Researcher: The target is an Xcc1710-like domain-containing protein from Burkholderiales: MKLQPDFSPDTQMVSAYGPGYVEVNGVRHTSACVFAPQQAPKPWGAEHVGALLPAHIDALLLDPLPEVVLIGTGREQHLLPAALMRQLISRRIGWEVMDTAAACRTYNILAGEGRHVLAALMIE

The starting binder is a nanobody, numbered sequentially along its chain: QLQLVESGGGLVQAGGSMRLSCAASRNIDRFQVGWHRQAPGKQRELVAKIFGDRIAYADSVKGRFTISRDNTKNTVYLQMNSLKVEDTAVYYCAALDLAEIETYWGQGTQVTVSS

Predicted complex (target, then binder):
Amino acid sequence: MKLQPDFSPDTQMVSAYGPGYVEVNGVRHTSACVFAPQQAPKPWGAEHVGALLPAHIDALLLDPLPEVVLIGTGREQHLLPAALMRQLISRRIGWEVMDTAAACRTYNILAGEGRHVLAALMIE
Amino acid sequence: QLQLVESGGGLVQAGGSMRLSCAASRNIDRFQVGWHRQAPGKQRELVAKIFGDRIAYADSVKGRFTISRDNTKNTVYLQMNSLKVEDTAVYYCAALDLAEIETYWGQGTQVTVSS
């Protein structure tokens, strides 16, 4: 018997993206959002890199904890201060920072493989 | 570019069976393929989906519908048994390329279940 996360009709997959939006299970989102295979998108509040605060990173510590967090920084990849990632590092949660389109693609691959991935996307 | 063509719809009596086919124009091994349906005046809803060996069903059809694929024919099937009037809808095949994040839709096939 294989141990994998449940696969259900509600398993969240990115279904489209474009300028100013990301679509998850056919639902369009135009503001920064957080989602995982078993967690429908919810507002994140970090609308762009310059607004990112430690509290936004703390909000990614869901129960259960993700194995990896993918941070999409909008239209282009931006560097993030390493100090902001302290809570992820201390909990041994993997994290990657990339532009939002790349984050969507990487999320779908990992979620499709049944991994416990979380996406936190700035939408530009 | 991927094209999807649904077939197999029509009129059937309640309690009857029907099989839908979704033929793809090329290999769909890396796609999540799903059947959706839209009843008059309602939103389109997912009925069943398949990716690799992972299969999921909406609660309303679990135990009555079976999704399967034949990769040698680039075709996904929906076997519908014990049909109810409530299953009346246009059924659409959708294929999501998980890596490129592009969704392709078929034209739809009407299923009408009469009492």
């Amino acid at each position: 018997m294989k141990l994998q996360p449940d696969f259900s009709p509600d398993t969240q997959m990115v279904s489209a993206y474009g300028p100013g939006y990301v679509e998850v299970n056919g639902v369009r989102h135009t503001s920064a959002c957080v989602f995982a295979p078993q967690q429908a998108p919810k507002p994140w509040g970090a609308e762009h890199v310059g607004a990112l605060l430690p509290a936004h990173i703390d909000a990614l510590l869901l129960d259960p904890l993700p194995e990896v967090v993918l941070i999409g920084t909008g239209r282009e990849q931006h560097l993030l201060p390493a100090a902001l990632m302290r809570q992820l590092i201390s909990r041994r949660i993997g994290w990657e920072v990339m532009d939002t389109a790349a984050a969507c693609r990487t999320y779908n691959i990992l979620a499709g493989e049944g991994r416990h991935v979380l996406a936190a996307l700035m939408i530009e | 570019q991927l094209q999807l063509v649904e077939s197999g719809g029509g009129l059937v009596q309640a309690g009857g069976s029907m099989r839908l086919s979704c033929a793809a124009s090329r290999n769909i091994d890396r796609f999540q393929v799903g059947w959706h349906r839209q009843a008059p005046g309602k939103q389109r809803e997912l009925v069943a989906k398949i990716f690799g060996d992972r299969i999921a069903y909406a609660d309303s059809v679990k135990g009555r519908f079976t999704i399967s694929r034949d990769n040698t024919k680039n075709t996904v099937y929906l076997q519908m048994n014990s049909l109810k009037v409530e299953d009346t809808a246009v059924y659409y095949c959708a294929a999501l390329d998980l890596a490129e994040i592009e969704t392709y839709w078929g034209q739809g096939t009407q299923v009408t279940v009469s009492s």

Modeller: Every structure and outcome here is a prediction, and none rests on measured binding.

Researcher: The first design carries Ile101Gln. In the binder's CDR3, Ile101 rests against target Val14, Ser15, Ala16, Tyr17, Cys104 and Arg105. Is that edit good or bad for binding?

Modeller: Bad, by prediction, compared with the starting baseline. No reliable complex emerges. I infer that this partly nonpolar patch, where strand and helix meet, suits a hydrocarbon better than a polar amide.

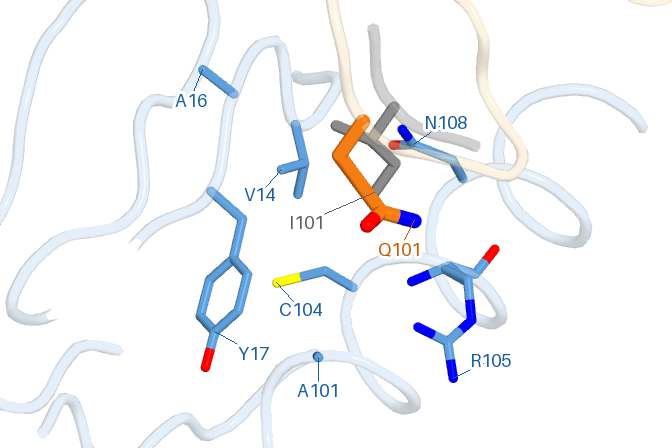
Ile101Gln, with the old side chain gray, the new one orange, and target residues including Val14, Tyr17 and Cys104 blue. Only one of the repeated predictions is pictured each time, with dashes for its possible hydrogen bonds; some don't hold up in repeat predictions, and the text doesn't count them.

Researcher: Binder Ala58, in CDR2, only grazes target Pro9. Which way does binding move with Ala58Tyr?

Modeller: In neither direction appreciably, as modelled, so alanine stays. Tyrosine also just brushes Pro9, suggesting that the ring finds little extra surface to cover.

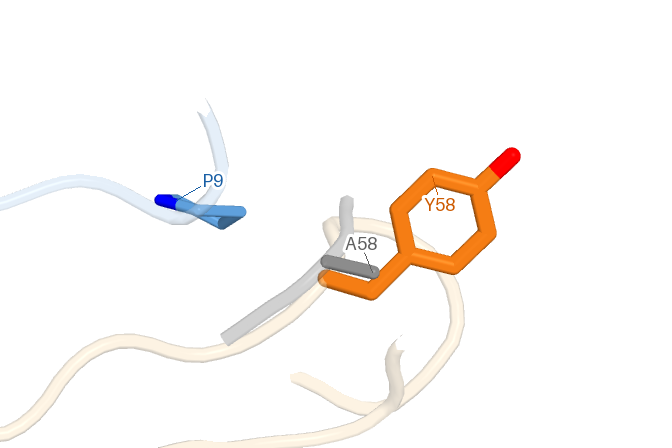
Ala58Tyr beside target Pro9.

Researcher: In CDR2, Asp53 has no steady target contact, while Arg54 lies against target Phe7 and hydrogen-bonds to the backbone of target Gly112. How would a binder carrying Asp53Leu and Arg54Tyr fare?

Modeller: Likely worse than the baseline. Its placement is uncertain. Losing arginine's hydrogen bond could be responsible, but this design cannot separate the two edits.

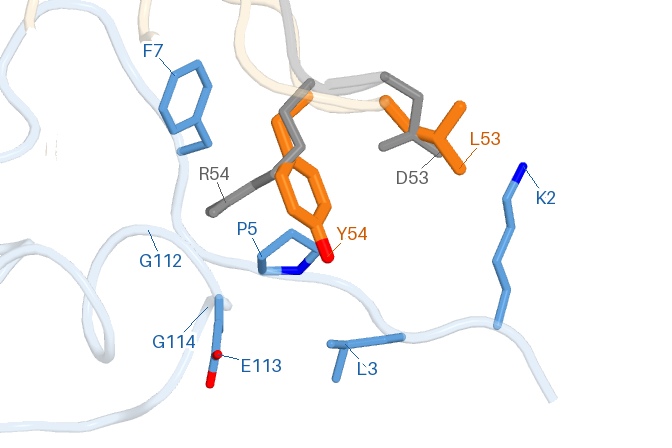
Asp53Leu and Arg54Tyr, with target residues including Phe7 and Gly112.

Researcher: Arg54Leu replaces that same arginine, and comes with Leu96Ile in CDR3, where Leu96 skims target Met13, Val14, Ser15 and Asn108. Does the pair reduce affinity?

Modeller: Yes, predicted affinity falls. There is no dependable structure to inspect, and either the missing arginine or the altered branching at position 96 might contribute.

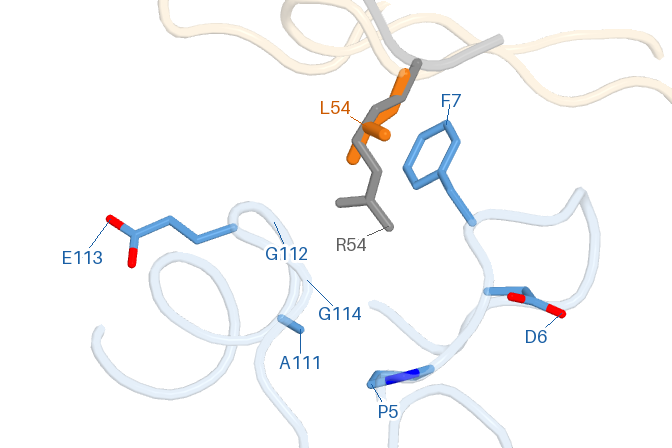
Arg54Leu, with target residues including Pro5, Phe7 and Gly112.

Researcher: Binder Ile55, in CDR2, lightly touches target Phe7, and binder Ile101 sits in the patch around target Tyr17 and Cys104. Are Ile55Phe and Ile101Phe together good or bad?

Modeller: Bad for computed binding, with no clear docking. A ring may be too bulky for the closely surrounded position 101, though neither edit is isolated.

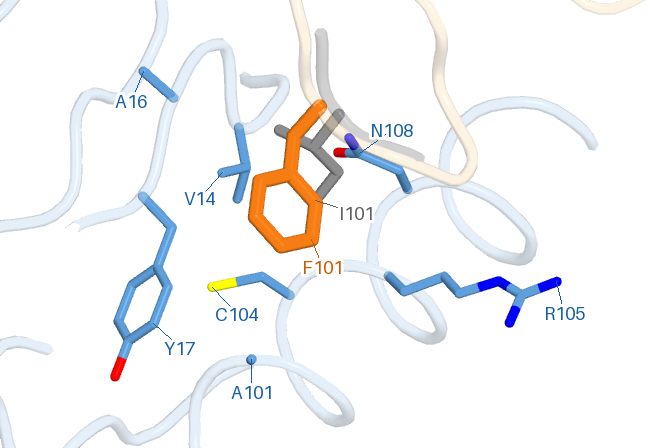
Ile101Phe among target residues including Val14, Tyr17 and Arg105.

Researcher: Take Arg54Leu alone, replacing the side chain that meets target Phe7 and Gly112. What is the direction of any change?

Modeller: Downward: predicted binding deteriorates, even with binder Leu96 intact. The new contacts are unresolved. Leucine is shorter and uncharged, and its side chain cannot donate a hydrogen bond, so arginine's reach and polar tip probably matter.

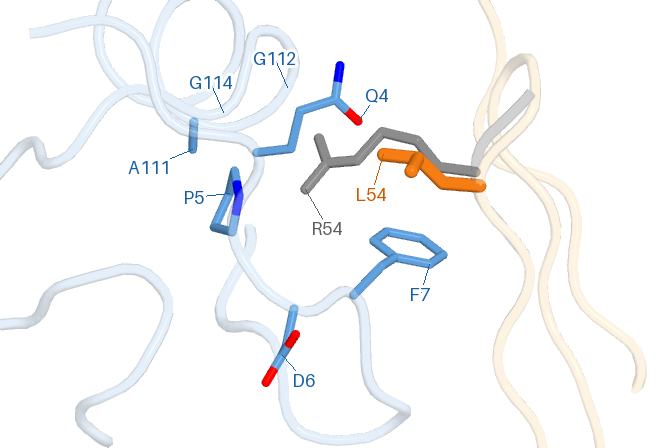
Arg54Leu near target Phe7, Ala111 and Gly112.

Researcher: Gln32 in CDR1 brushes target Phe7 and Met13. Lys49 in CDR2 lies along target Phe7 and Pro9 and hydrogen-bonds to the backbone of Ser8 between them. How would Gln32Val with Lys49Leu compare?

Modeller: Likely below the baseline, and the binder finds no convincing position. Losing lysine's bond to the target loop is a plausible cause, but Gln32Val may share the cost.

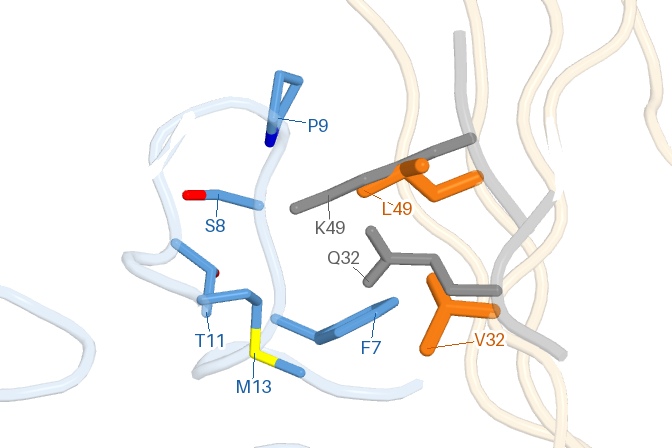
Gln32Val and Lys49Leu, with target residues including Phe7, Ser8 and Met13.

Researcher: Back at binder Ile101, which contacts target Val14 through Tyr17 and the neighbouring helix, does Ile101Tyr reduce affinity?

Modeller: Yes, it is expected to. The complex is poorly defined. Taken with glutamine and the design containing phenylalanine, this suggests that the site prefers a compact aliphatic side chain.

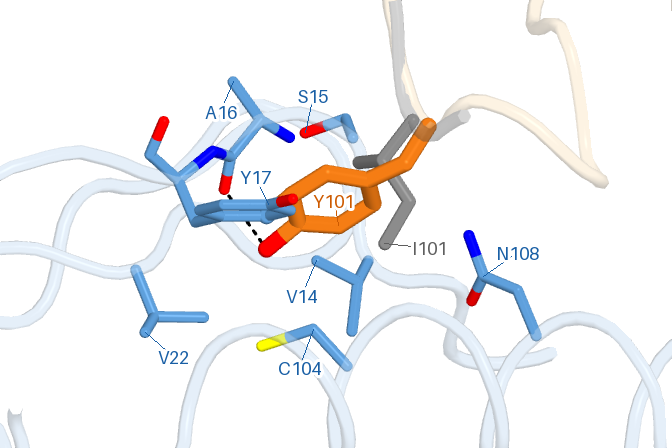
Ile101Tyr among target residues including Ala16, Tyr17 and Cys104.

Researcher: Leu98 in CDR3 nestles against target Met13 and Asn108. Is Leu98Phe good or bad for binding?

Modeller: Bad, the prediction says. It offers no trustworthy contacts for the ring. Both residues are hydrophobic, so size or shape is the likelier difficulty.

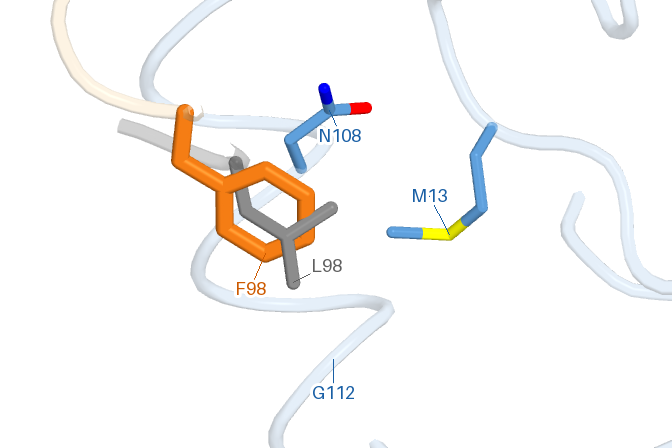
Leu98Phe with target Met13, Asn108 and Gly112.

Researcher: Tyr57 in CDR2 makes only glancing contact with target Pro9. Which way does Tyr57His take binding?

Modeller: Upward: predicted binding improves, and this design becomes the baseline. His57 still only grazes Pro9, but binder Lys49 gains a hydrogen bond to the backbone of target Thr11. The smaller ring may help indirectly, by letting CDR2 settle against that loop.

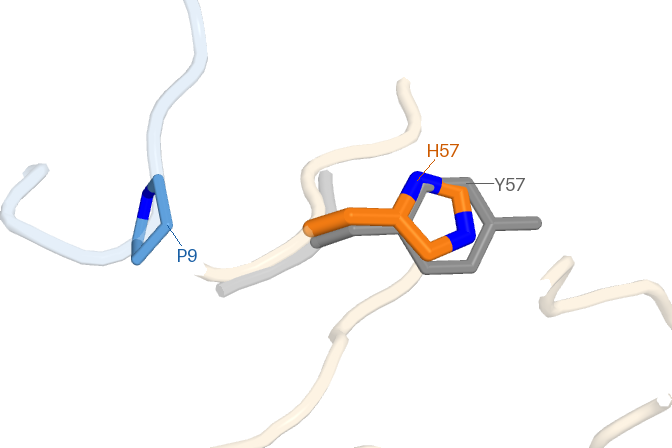
Tyr57His beside target Pro9.

Researcher: Binder Lys49 now bonds to the backbone of target Ser8 and Thr11 while lying against Phe7 and Pro9. How would the binder fare with Lys49Met?

Modeller: Likely far worse than the baseline, with no reliable bound arrangement. Methionine offers a long, flexible chain without the ammonium group, which points to lysine's bonds with backbone carbonyls as the important feature.

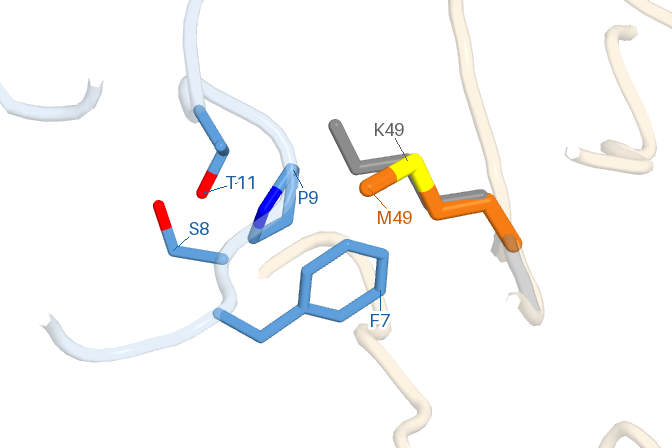
Lys49Met laid onto the earlier design's pose, with target Phe7, Ser8, Pro9 and Thr11.

Researcher: Lys49Gln puts an amide in place of that same loop-binding lysine. Does it reduce affinity?

Modeller: Yes, predicted affinity drops sharply. Where glutamine would sit is unclear. It can donate hydrogen bonds, but it is shorter and neutral, so polarity alone seems insufficient.

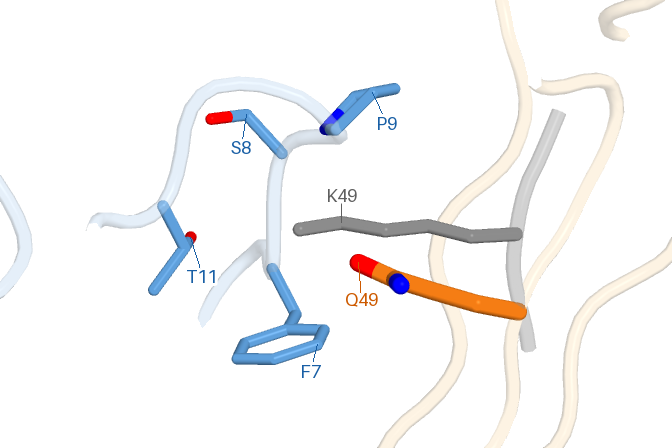
Lys49Gln with target Phe7, Ser8, Pro9 and Thr11.

Researcher: Binder Ile55 skims target Phe7, and Thr103 in CDR3 skims target Ser15. Good or bad: Ile55Met with Thr103Ser?

Modeller: Good, as computed, and both edits join His57 in the baseline. Met55 and Ser103 touch the same partners just as lightly. The contacts do not explain the gain, and neither edit can be credited alone.

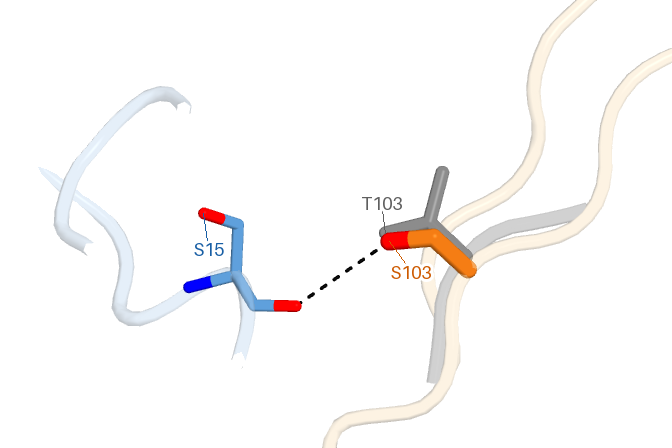
Thr103Ser beside target Ser15.

Researcher: On this baseline, binder Arg54 still meets target Phe7 and bonds to the Gly112 backbone. In which direction does Arg54Tyr alone move binding?

Modeller: Steeply downward in the prediction, leaving the docking uncertain. Tyrosine could in principle stack with Phe7, but its rigid ring probably cannot reproduce arginine's link to Gly112.

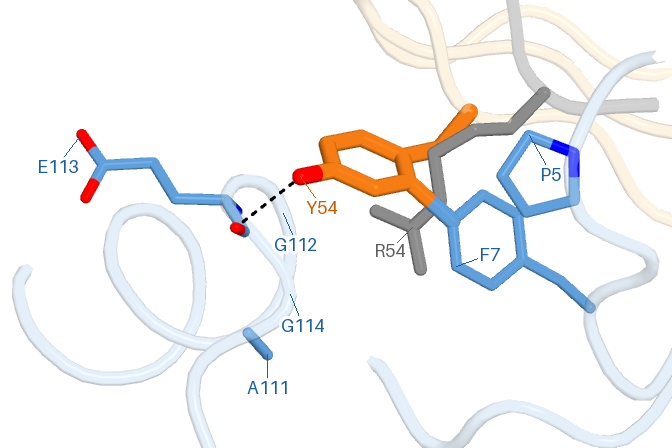
Arg54Tyr near target Phe7, Gly112 and Glu113.

Researcher: Phe51 in CDR2 currently presses against target Phe7 and Gly112. Were the binder to carry Phe51Leu, how would it fare?

Modeller: Likely better than the baseline, so the edit is carried forward. Leu51 keeps both partners. A smaller nonpolar side chain may fit more comfortably between the target's loop and the end of its helix, though the unchanged partners leave that unproven.

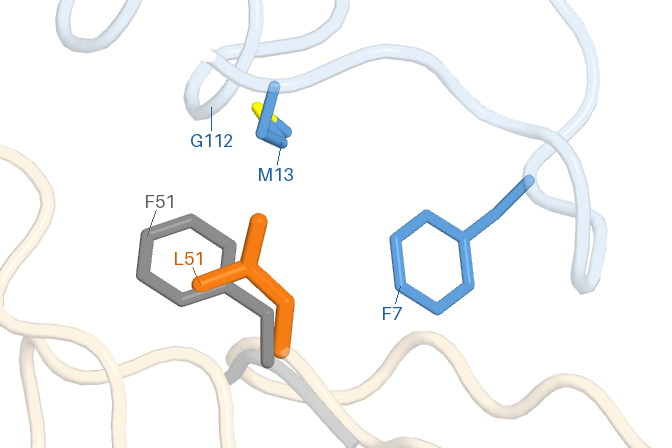
Phe51Leu with target Phe7, Met13 and Gly112.

Researcher: Binder Arg54 retains its contacts with target Phe7 and Gly112, and binder Met55 brushes Phe7. Does Arg54Tyr combined with Met55Leu reduce affinity?

Modeller: Yes, modelled affinity is much lower, and no credible complex forms. Arg54Tyr is already costly without Met55Leu, so it is the probable cause, and the effect of Leu55 remains unknown.

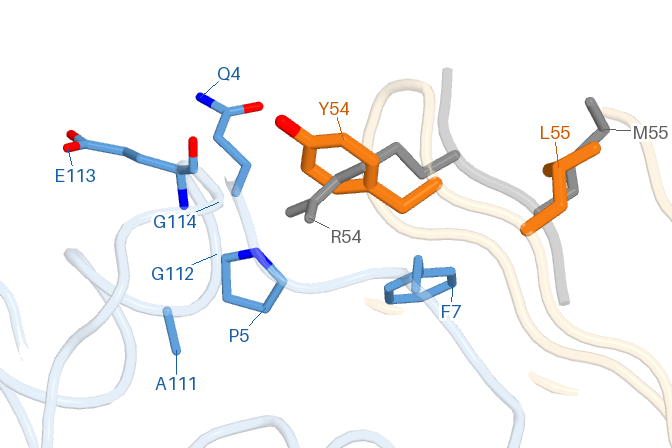
Arg54Tyr and Met55Leu laid onto the earlier design's pose, near target Phe7 and Gly112.

Researcher: Arg54Ser puts a small polar residue where arginine spans target Phe7 and Gly112. Is that good or bad?

Modeller: Very bad for predicted binding. Ser54 still contacts Phe7, but hydrogen-bonds to the backbone of target Leu3 instead of Gly112. Binder Leu51 also loses its contact with Gly112, and binder Leu98 loses a backbone hydrogen bond that it makes to target Asn108 in the baseline. I infer that arginine helps hold the binder against the helix, and that a bond elsewhere is no substitute.

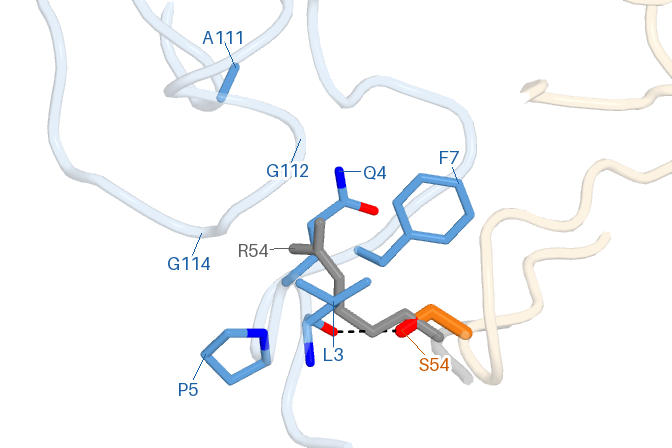
Arg54Ser with target residues including Leu3, Phe7 and Gly112.

Researcher: In this baseline, binder Lys49 rests on target Phe7 and Pro9 and bonds to the backbone of Ser8, Pro9 and Thr11. Which way does binding go with Lys49Tyr?

Modeller: Far downward, by prediction, with no settled geometry. A bulky ring bearing a neutral hydroxyl seems a poor replacement for a flexible, charged donor that can engage the loop's carbonyls together.

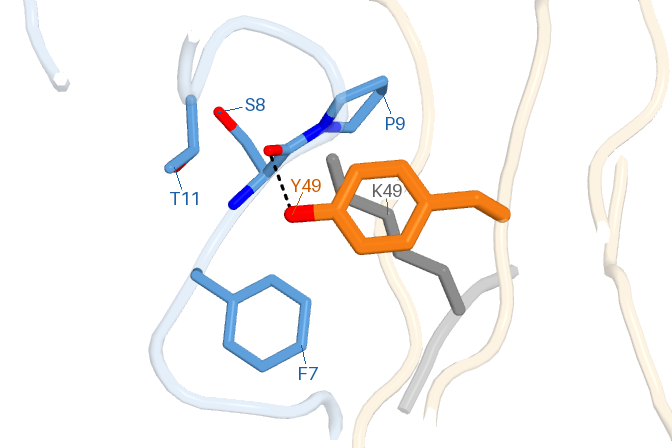
Lys49Tyr with target Phe7, Ser8, Pro9 and Thr11.

Researcher: Binder Leu96 now sits against target Ser15. How would a design with Leu96Ser compare?

Modeller: Likely far worse than the baseline. Its contacts cannot be assigned with confidence. Serine removes nonpolar bulk that may both cover the target's strand and support the shape of CDR3.

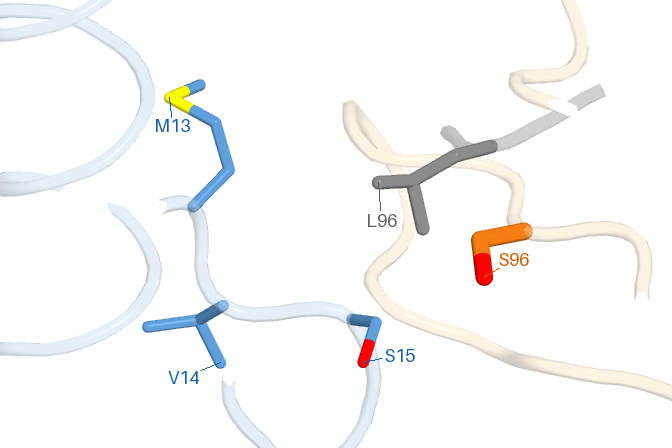
Leu96Ser with target Met13, Val14 and Ser15.

Researcher: Which design ranks highest overall?

Modeller: The one carrying Phe51Leu, Ile55Met, Tyr57His and Thr103Ser, which is predicted to bind far better than the start and has a confidently modelled interface: QLQLVESGGGLVQAGGSMRLSCAASRNIDRFQVGWHRQAPGKQRELVAKILGDRMAHADSVKGRFTISRDNTKNTVYLQMNSLKVEDTAVYYCAALDLAEIESYWGQGTQVTVSS

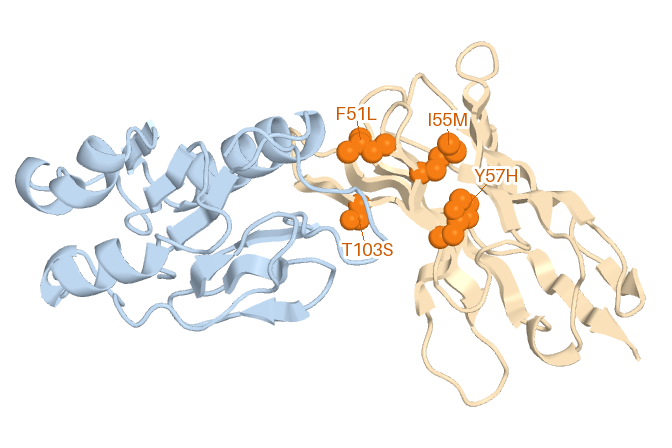
The whole final complex, with the target pale blue, the binder pale orange, and side chains that differ from the start as orange spheres.

Researcher: What does this target want from a binder?

Modeller: The predictions favor long, positively charged donors that reach its backbone. Binder Lys49 engages the target loop at Ser8, Pro9 and Thr11, while binder Arg54 bridges target Phe7 and Gly112. Every design replacing either ranks lower, whether the substitute is aliphatic, aromatic or neutral and polar.

Around them, the predictions favor moderately sized aliphatic side chains: binder Leu51 against target Phe7 and Gly112, Leu96 against target Ser15, Leu98 against target Met13 and Asn108, and Ile101 between the target's strand and helix. The binder's framework Leu46 and CDR2 Ala56 also cover the target loop at Pro9, although no edit tests them.

At the binder's rim, they favor His57, and Met55 together with Ser103, so lightly touching positions are worth varying. They argue against aromatic rings at binder positions 51, 98 and 101, and against trading the nonpolar side chains at 96 and 101 for polar ones.